Scientist: Which surface does this nanobody cover? Its target is a 2Fe-2S ferredoxin-type domain-containing protein from Eubacteriales.

The target sequence is: MLIECPANTRLQDYLLQNDIHILTACGGRGNCAKCVVRIIKGHATVNTMDQIWFSEEQLLAGYRLGCHVYAKEPLTVEIPN

The starting nanobody is: EVQLLESGGGEVQPGGSLRLSCAASGFSVSTYIMSWYRQAPGKQREWVSTILPSGTLYYAESVKGRFTISRDNAKNTLYLQMSSLRAEDTAVYYCAARQKASGPNFEDFLPIEIYWGQGTLVTVKP

Folding the sequences together gives this model.
């Protein structure tokens, strides 16, 4: 599923506003691994947790932990089913 | 069966040192992403440090220069050497293990679980 996230928007907040259920809050248990998304268009910063959980090839392919993505510019994001 | 057993916690004075151990079974610590997390009373669990299968090390800013993560592949054990301990380091420390996804697709990530130990308490006296 592809989603267009507007600029200046926290991806997790945008997904919640649109009733997209694939992201769970990382509430104290470190379950961020369940929030995997892929950035198809636009640039999302690579955080330390992204570097830990993804290989360089996966990072270049656009994989990110969706709970840490902030859209500084519009993003096209692929969400797993 | 994957099991993680932390040990080495205890009480320590400010400025003191402790070494935590995490004995692993059911997998090799050399092939998993091995991490330490901690949870202080009333706070969310926070990431502390990680060692990748490659040997690359990562640290949270709050512990850089004071904590050292390492592993002993022959003993299948993960370590956290803590020094210059402060009151804010008081927490239950958890060992965590996760397989690295081998492929580029979402289905390569979906079956991956994070395994947790039961934790070991570190108390830094005020």
């Amino acid at each position: 599923m592809l989603i267009e996230c507007p600029a200046n928007t926290r991806l997790q907040d945008y997904l919640l506003q649109n009733d997209i259920h694939i992201l769970t809050a990382c509430g104290g248990r470190g379950n961020c691994a369940k929030c995997v998304v892929r950035i198809i268009k636009g640039h999302a910063t690579v955080n330390t947790m992204d570097q830990i959980w993804f290989s360089e090839e996966q990072l270049l392919a656009g994989y990110r932990l969706g709970c840490h993505v902030y859209a500084k510019e519009p993003l096209t994001v692929e969400i797993p089913n | 069966e994957v099991q993680l057993l932390e040990s080495g916690g205890g009480e320590v004075q400010p400025g003191g040192s402790l070494r935590l151990s995490c004995a692993a079974s059911g997998f090799s610590v050399s092939t998993y992403i091995m991490s330490w997390y901690r949870q202080a009373p009333g706070k969310q669990r926070e990431w502390v440090s990680t060692i990748l299968p490659s040997g690359t090390l990562y640290y949270a800013e709050s512990v850089k220069g004071r904590f050292t993560i390492s592993r002993d592949n022959a003993k299948n054990t993960l370590y956290l050497q803590m020094s210059s301990l402060r009151a804010e380091d008081t927490a239950v420390y958890y060992c965590a293990a996760r397989q690295k996804a081998s492929g580029p697709n979402f289905e390569d990530f979906l079956p991956i679980e994070i395994y947790w130990g039961q934790g070991t308490l570190v108390t830094v006296k005020p």

Colleague: It covers a helical stretch carrying target I52 and W53, plus neighbouring strands and loops around V36 and Y63. Numbering is sequential along each chain, with no antibody scheme. All structures and binding effects here are model predictions, and experiments might show something different.

Scientist: What does R98F do, in the binder's CDR3?

Colleague: Predicted binding is essentially unchanged, so the starting design remains the template, the best design so far on which each mutant is built. Arginine and phenylalanine both lie against target W53. Binder K100 gains contacts with W53 and F54, including a hydrogen bond to the F54 backbone, but without a net benefit.

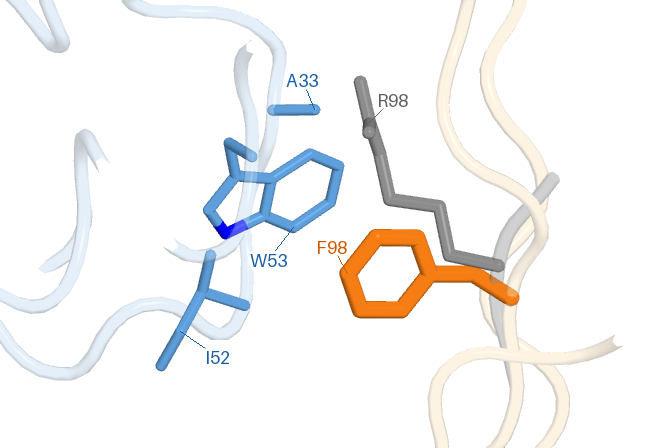
R98F, with the old side chain in gray, the new one in orange, and target A33, I52 and W53 in blue. Each close-up shows one of several predicted models, with close polar atoms joined by dashes; only those that persist from model to model count as bonds in the text.

Scientist: And F106H, further along that loop?

Colleague: Predicted affinity falls sharply. Binder F106 rests on target V36, V37, R38, Y63, E78 and P80, whereas the mutant cannot be placed reliably. Histidine is smaller and more polar, and probably suits this largely nonpolar patch poorly.

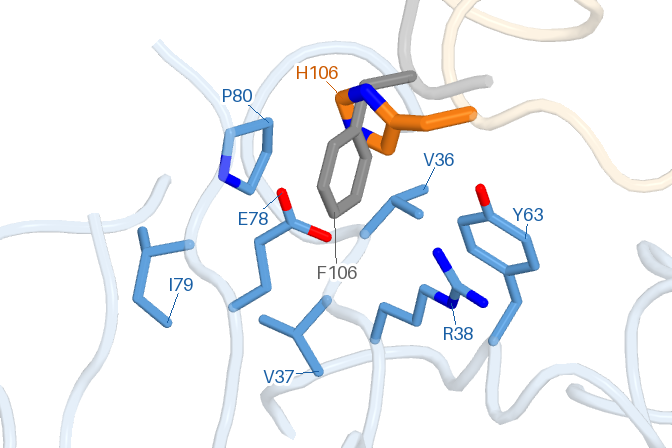
F106H beside target V36, R38, Y63 and P80.

Scientist: What about the same exchange nearby, F109H?

Colleague: It is expected to hurt. Binder F109 sits against target V36, F54, Q58 and Y63, and with histidine no dependable bound arrangement emerges. The valine and aromatic rings likely favor a hydrophobic partner.

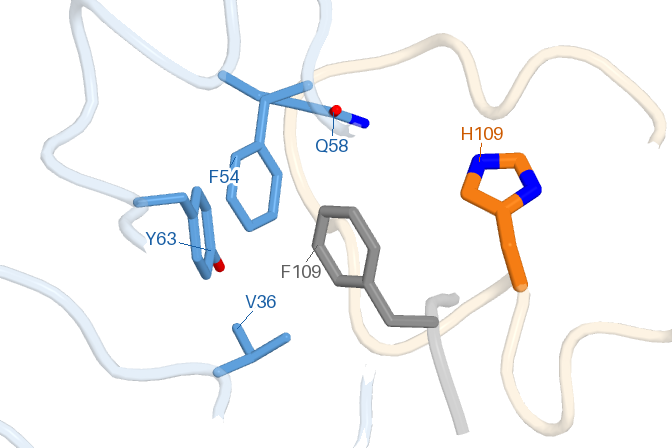
F109H with target V36, F54, Q58 and Y63.

Scientist: How does F106K fare?

Colleague: The predicted effect is strongly negative, and the binding geometry becomes uncertain. Lysine could in principle pair with target E78, but R38 is also close, and a flexible, charged chain seems a poor replacement for a flat ring against valine and proline.

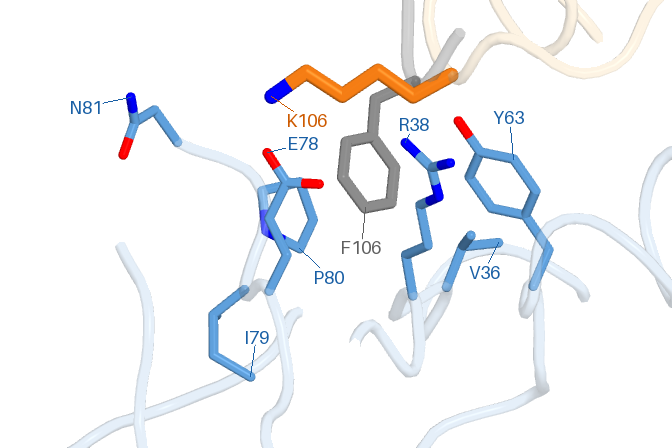
F106K near target V36, R38, Y63, E78 and P80.

Scientist: What happens with I33P/L52N/P104Y, one substitution in each CDR?

Colleague: Predicted binding is greatly reduced. In the template, binder I33 grazes target I52 and W53, L52 leans on I52, and the P104 backbone hydrogen-bonds to Y63. The mutant has no trustworthy placement. Proline might distort CDR1, and asparagine removes a hydrophobic side chain, but the effects cannot be separated.

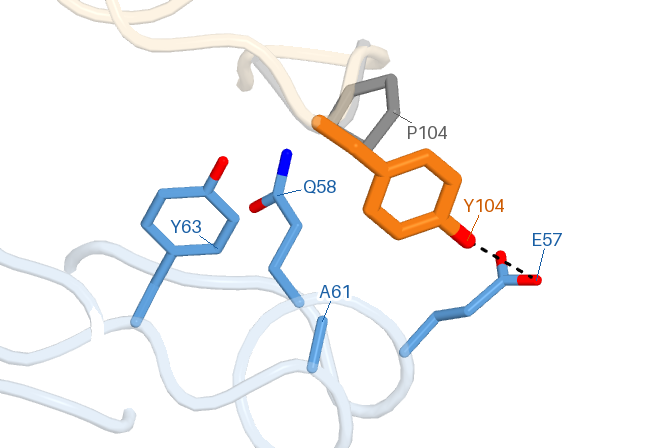
P104Y with target E57, Q58, A61 and Y63.

Scientist: And Y58Q/R98W/A101L, across CDR2 and CDR3?

Colleague: Predicted affinity falls steeply. Binder Y58 originally covers target T48, Q51 and I52, while R98 meets W53 and A101 only brushes target Q58. Losing the tyrosine ring or crowding CDR3 could be responsible, but the modelled complex is too uncertain to tell.

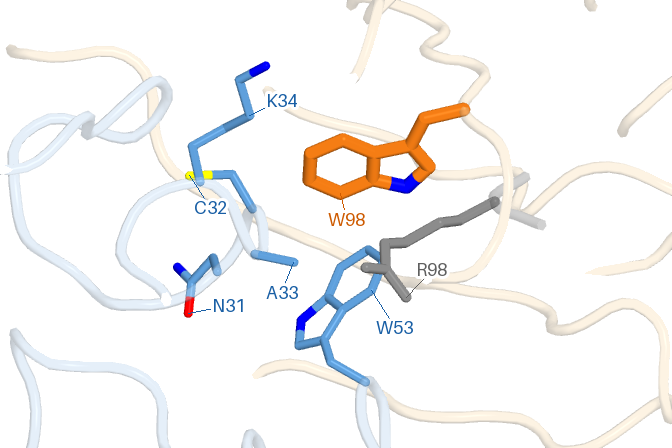
R98W beside target N31, C32, A33, K34 and W53.

Scientist: What does P104F do by itself in CDR3?

Colleague: Predicted affinity rises, and this mutant becomes the template. Phenylalanine keeps the backbone hydrogen bond to target Y63 and adds packing against E57, Q58 and A61. The ring plausibly helps by covering helical surface that proline leaves open, since even polar side chains offer nonpolar carbon stems. Elsewhere, binder I33 settles against target W53, and R98 against A33.

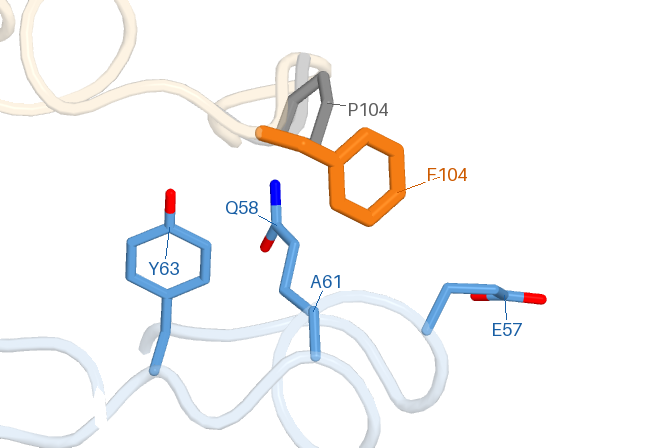
P104F next to target E57, Q58, A61 and Y63.

Scientist: How does a larger ring, F104W, compare?

Colleague: Predicted binding is reduced. Tryptophan touches the same target residues and retains the backbone bond, so the contacts do not explain the loss. Its bulk may simply fit less comfortably.

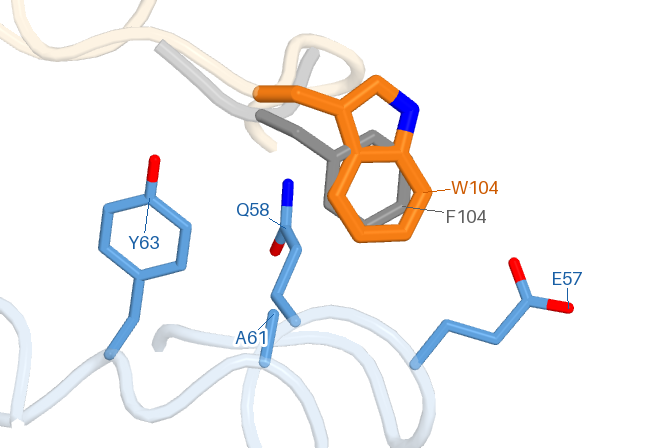
F104W alongside target E57, Q58, A61 and Y63.

Scientist: And a small polar side chain, F104N?

Colleague: That substitution is expected to hurt as well, so F104 stays. Asparagine preserves the backbone bond and lies against target Y63, but gives up E57, Q58 and A61. This suggests that phenylalanine's advantage comes from its side chain fitting against the helix.

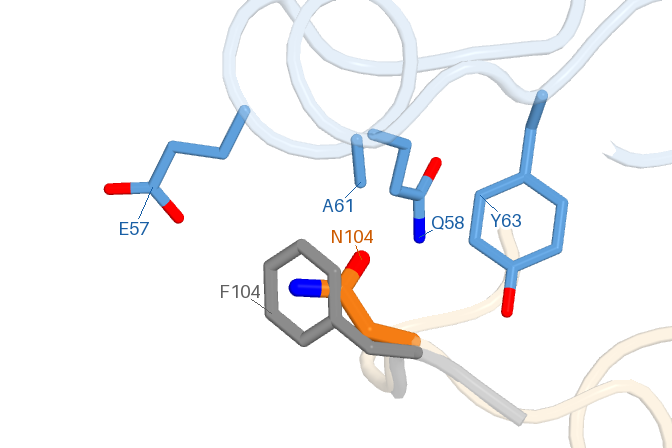
F104N with target E57, Q58, A61 and Y63.

Scientist: What about R98I on this template?

Colleague: The predicted effect is negative. Arginine reaches target A33 and W53, while isoleucine keeps only W53, and binder I33 loses its own W53 contact. A shorter, branched side chain may be unable to span the site.

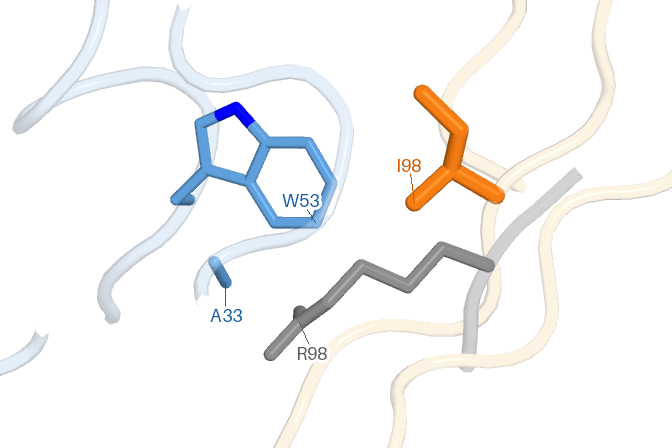
R98I near target A33 and W53.

Scientist: How does G103S, also in CDR3, turn out?

Colleague: Predicted affinity falls a long way. The glycine backbone hydrogen-bonds to target Q58, but serine makes no lasting contact. Binder I33, L52 and R98 lose their packing on target W53, I52 and A33, respectively. New bonds from R98 to the I52 and W53 backbone, and F104 packing on Y63, do not compensate. Such scattered changes suggest that the loop shifts.

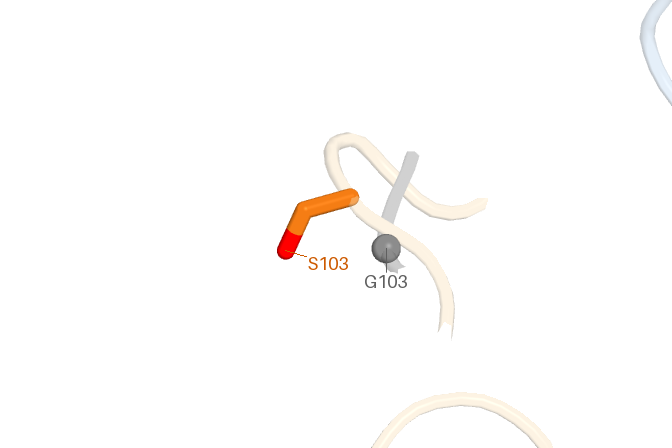
G103S in close-up, with no target residue near enough to be drawn.

Scientist: What comes of R98T/F104Y/N105G, all in CDR3?

Colleague: Together they are expected to hurt. Threonine retains target W53 but loses A33. Tyrosine keeps E57, Q58 and the backbone bond to Y63 but loses A61, and binder position 105 skims Y63 either way. The thinner packing may matter, though no single substitution can be blamed.

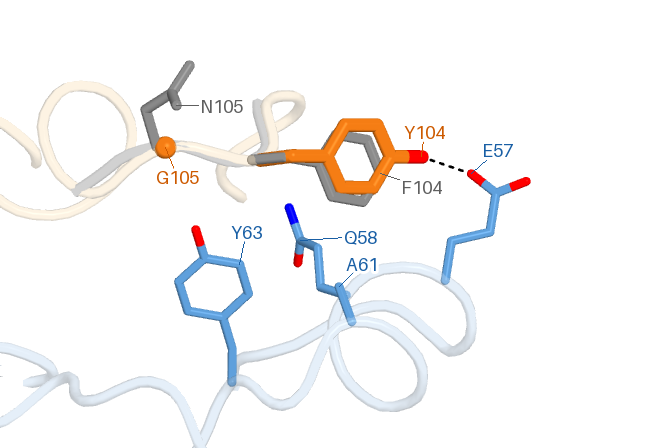
F104Y/N105G beside target E57, Q58, A61 and Y63.

Scientist: And R98Y alone?

Colleague: Predicted binding is reduced, leaving the P104F mutant as the template. Tyrosine holds target W53 without A33, and binder I33 and L52 lose their packing on W53 and I52. Those losses apparently outweigh binder K100 newly reaching W53 and F54 and bonding to the F54 backbone.

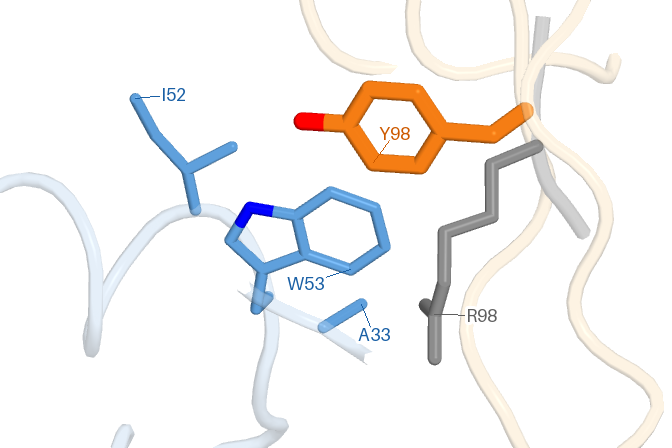
R98Y with target A33, I52 and W53.

Scientist: What does the CDR3 combination R98F/K100R/G103E do?

Colleague: Predicted binding is improved, and all three substitutions enter the template. Where binder K100 had no stable contact, R100 hydrogen-bonds to the backbone of target Q51, I52 and F54 and lies along W53, F54 and S55. F98 trades A33 for I52 while keeping W53, and E103 loses glycine's bond to Q58. Binder F104 exchanges E57 for V36, F54 and Y63, while I33 and L52 lose their packing.

Arginine's guanidinium group can donate hydrogen bonds to several carbonyls at a helix end, which makes it an attractive explanation. However, no mutant isolates it.

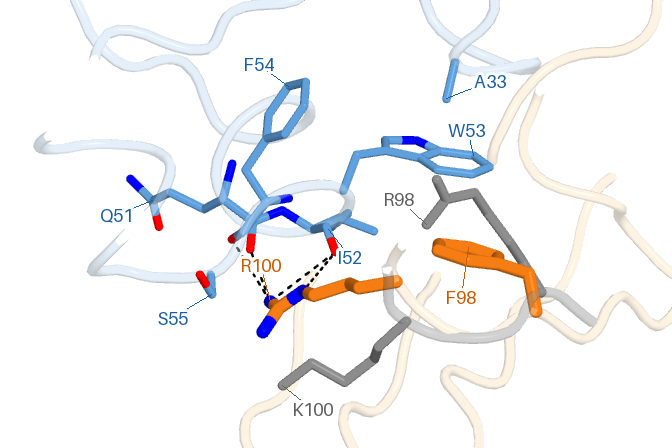
R98F/K100R near target Q51, I52, W53, F54 and S55.

Scientist: What about F98R/R100K/A101Y in the same stretch?

Colleague: The predicted effect is large and negative. K100 only grazes target I52, W53 and F54, without arginine's backbone bonds, and R98 keeps W53 alone. The binder's A101 backbone had bonded to Q58; Y101 instead bonds to the A33 backbone and touches V36, W53 and F54.

Binder F104 loses V36 and F54, perhaps displaced by the tyrosine, and F106 loses a backbone bond to target N81. Packing returns for binder I33 and L52, and between F104 and E57, without making up the difference. The reversions cannot be judged apart from A101Y.

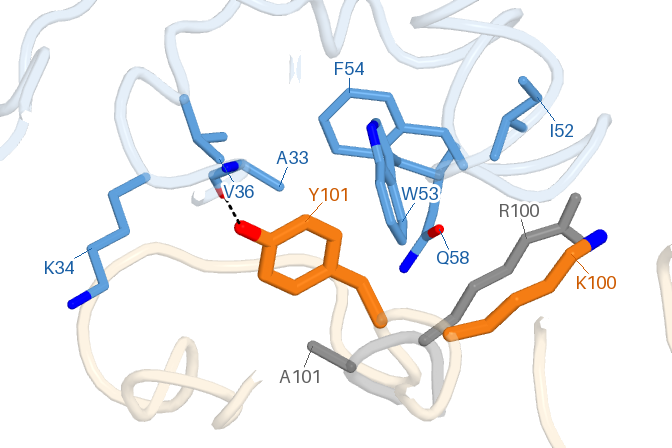
R100K/A101Y with target A33, V36, I52, W53, F54 and Q58.

Scientist: How does P111N fare, later in CDR3?

Colleague: It is expected to help, and it joins the template. Proline rests on target K34, whereas asparagine has no persistent target contact. Elsewhere, the binder's E103 backbone gains a bond to Q58, F104 moves from V36 and F54 to E57 and A61, and R100 loses its bond to F54. The contacts offer no clear cause; removing proline's backbone constraint may let the loop settle differently.

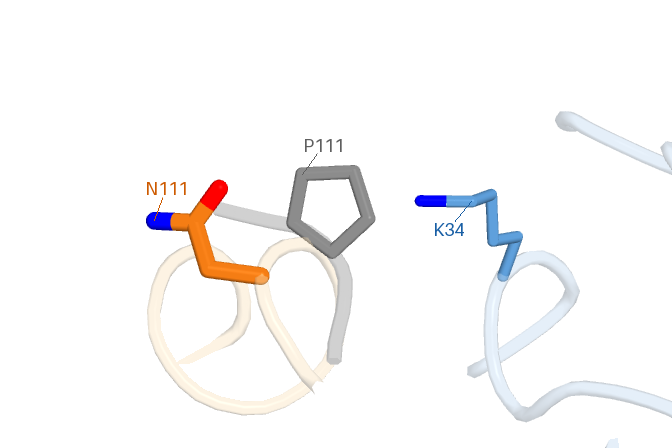
P111N beside target K34.

Scientist: Which design ranks highest overall?

Colleague: The one carrying R98F/K100R/G103E/P104F/P111N. Its predicted binding is greatly improved over the start, with moderate confidence in the modelled interface.

Its sequence is: EVQLLESGGGEVQPGGSLRLSCAASGFSVSTYIMSWYRQAPGKQREWVSTILPSGTLYYAESVKGRFTISRDNAKNTLYLQMSSLRAEDTAVYYCAAFQRASEFNFEDFLNIEIYWGQGTLVTVKP

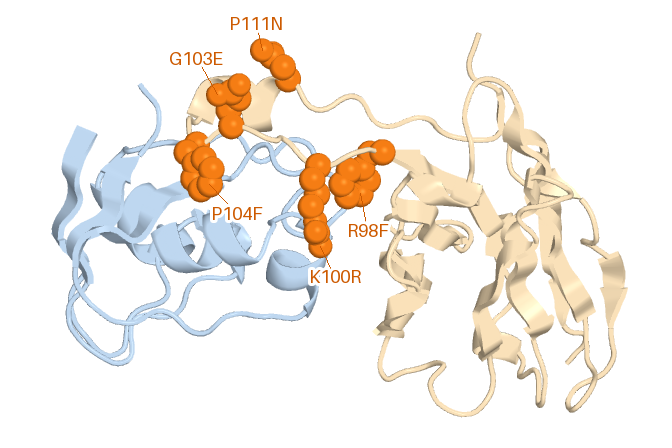
The whole final complex, with the target in pale blue, the binder in pale orange, and side chains that differ from the start as orange spheres.

Scientist: So what does this target want from a binder?

Colleague: The predictions favor a CDR3 rich in phenylalanine: F106 on the patch around target V36, Y63 and P80, F109 against V36, F54 and Y63, and F104 over E57, Q58 and A61. They also favor F98, R100 and E103 as a set, with the ring on target I52 and W53 and the arginine bonding to the nearby backbone, and they prefer asparagine to proline at binder position 111. Binder W47 and Y58 cover target T48 and I52, though neither is varied alone.

The predictions argue against histidine at binder positions 106 and 109, lysine at 106, tryptophan or asparagine at 104, isoleucine or tyrosine at 98, and serine at 103. Ring size and loop shape both appear to matter, so a bigger side chain or an extra contact does not guarantee higher predicted affinity.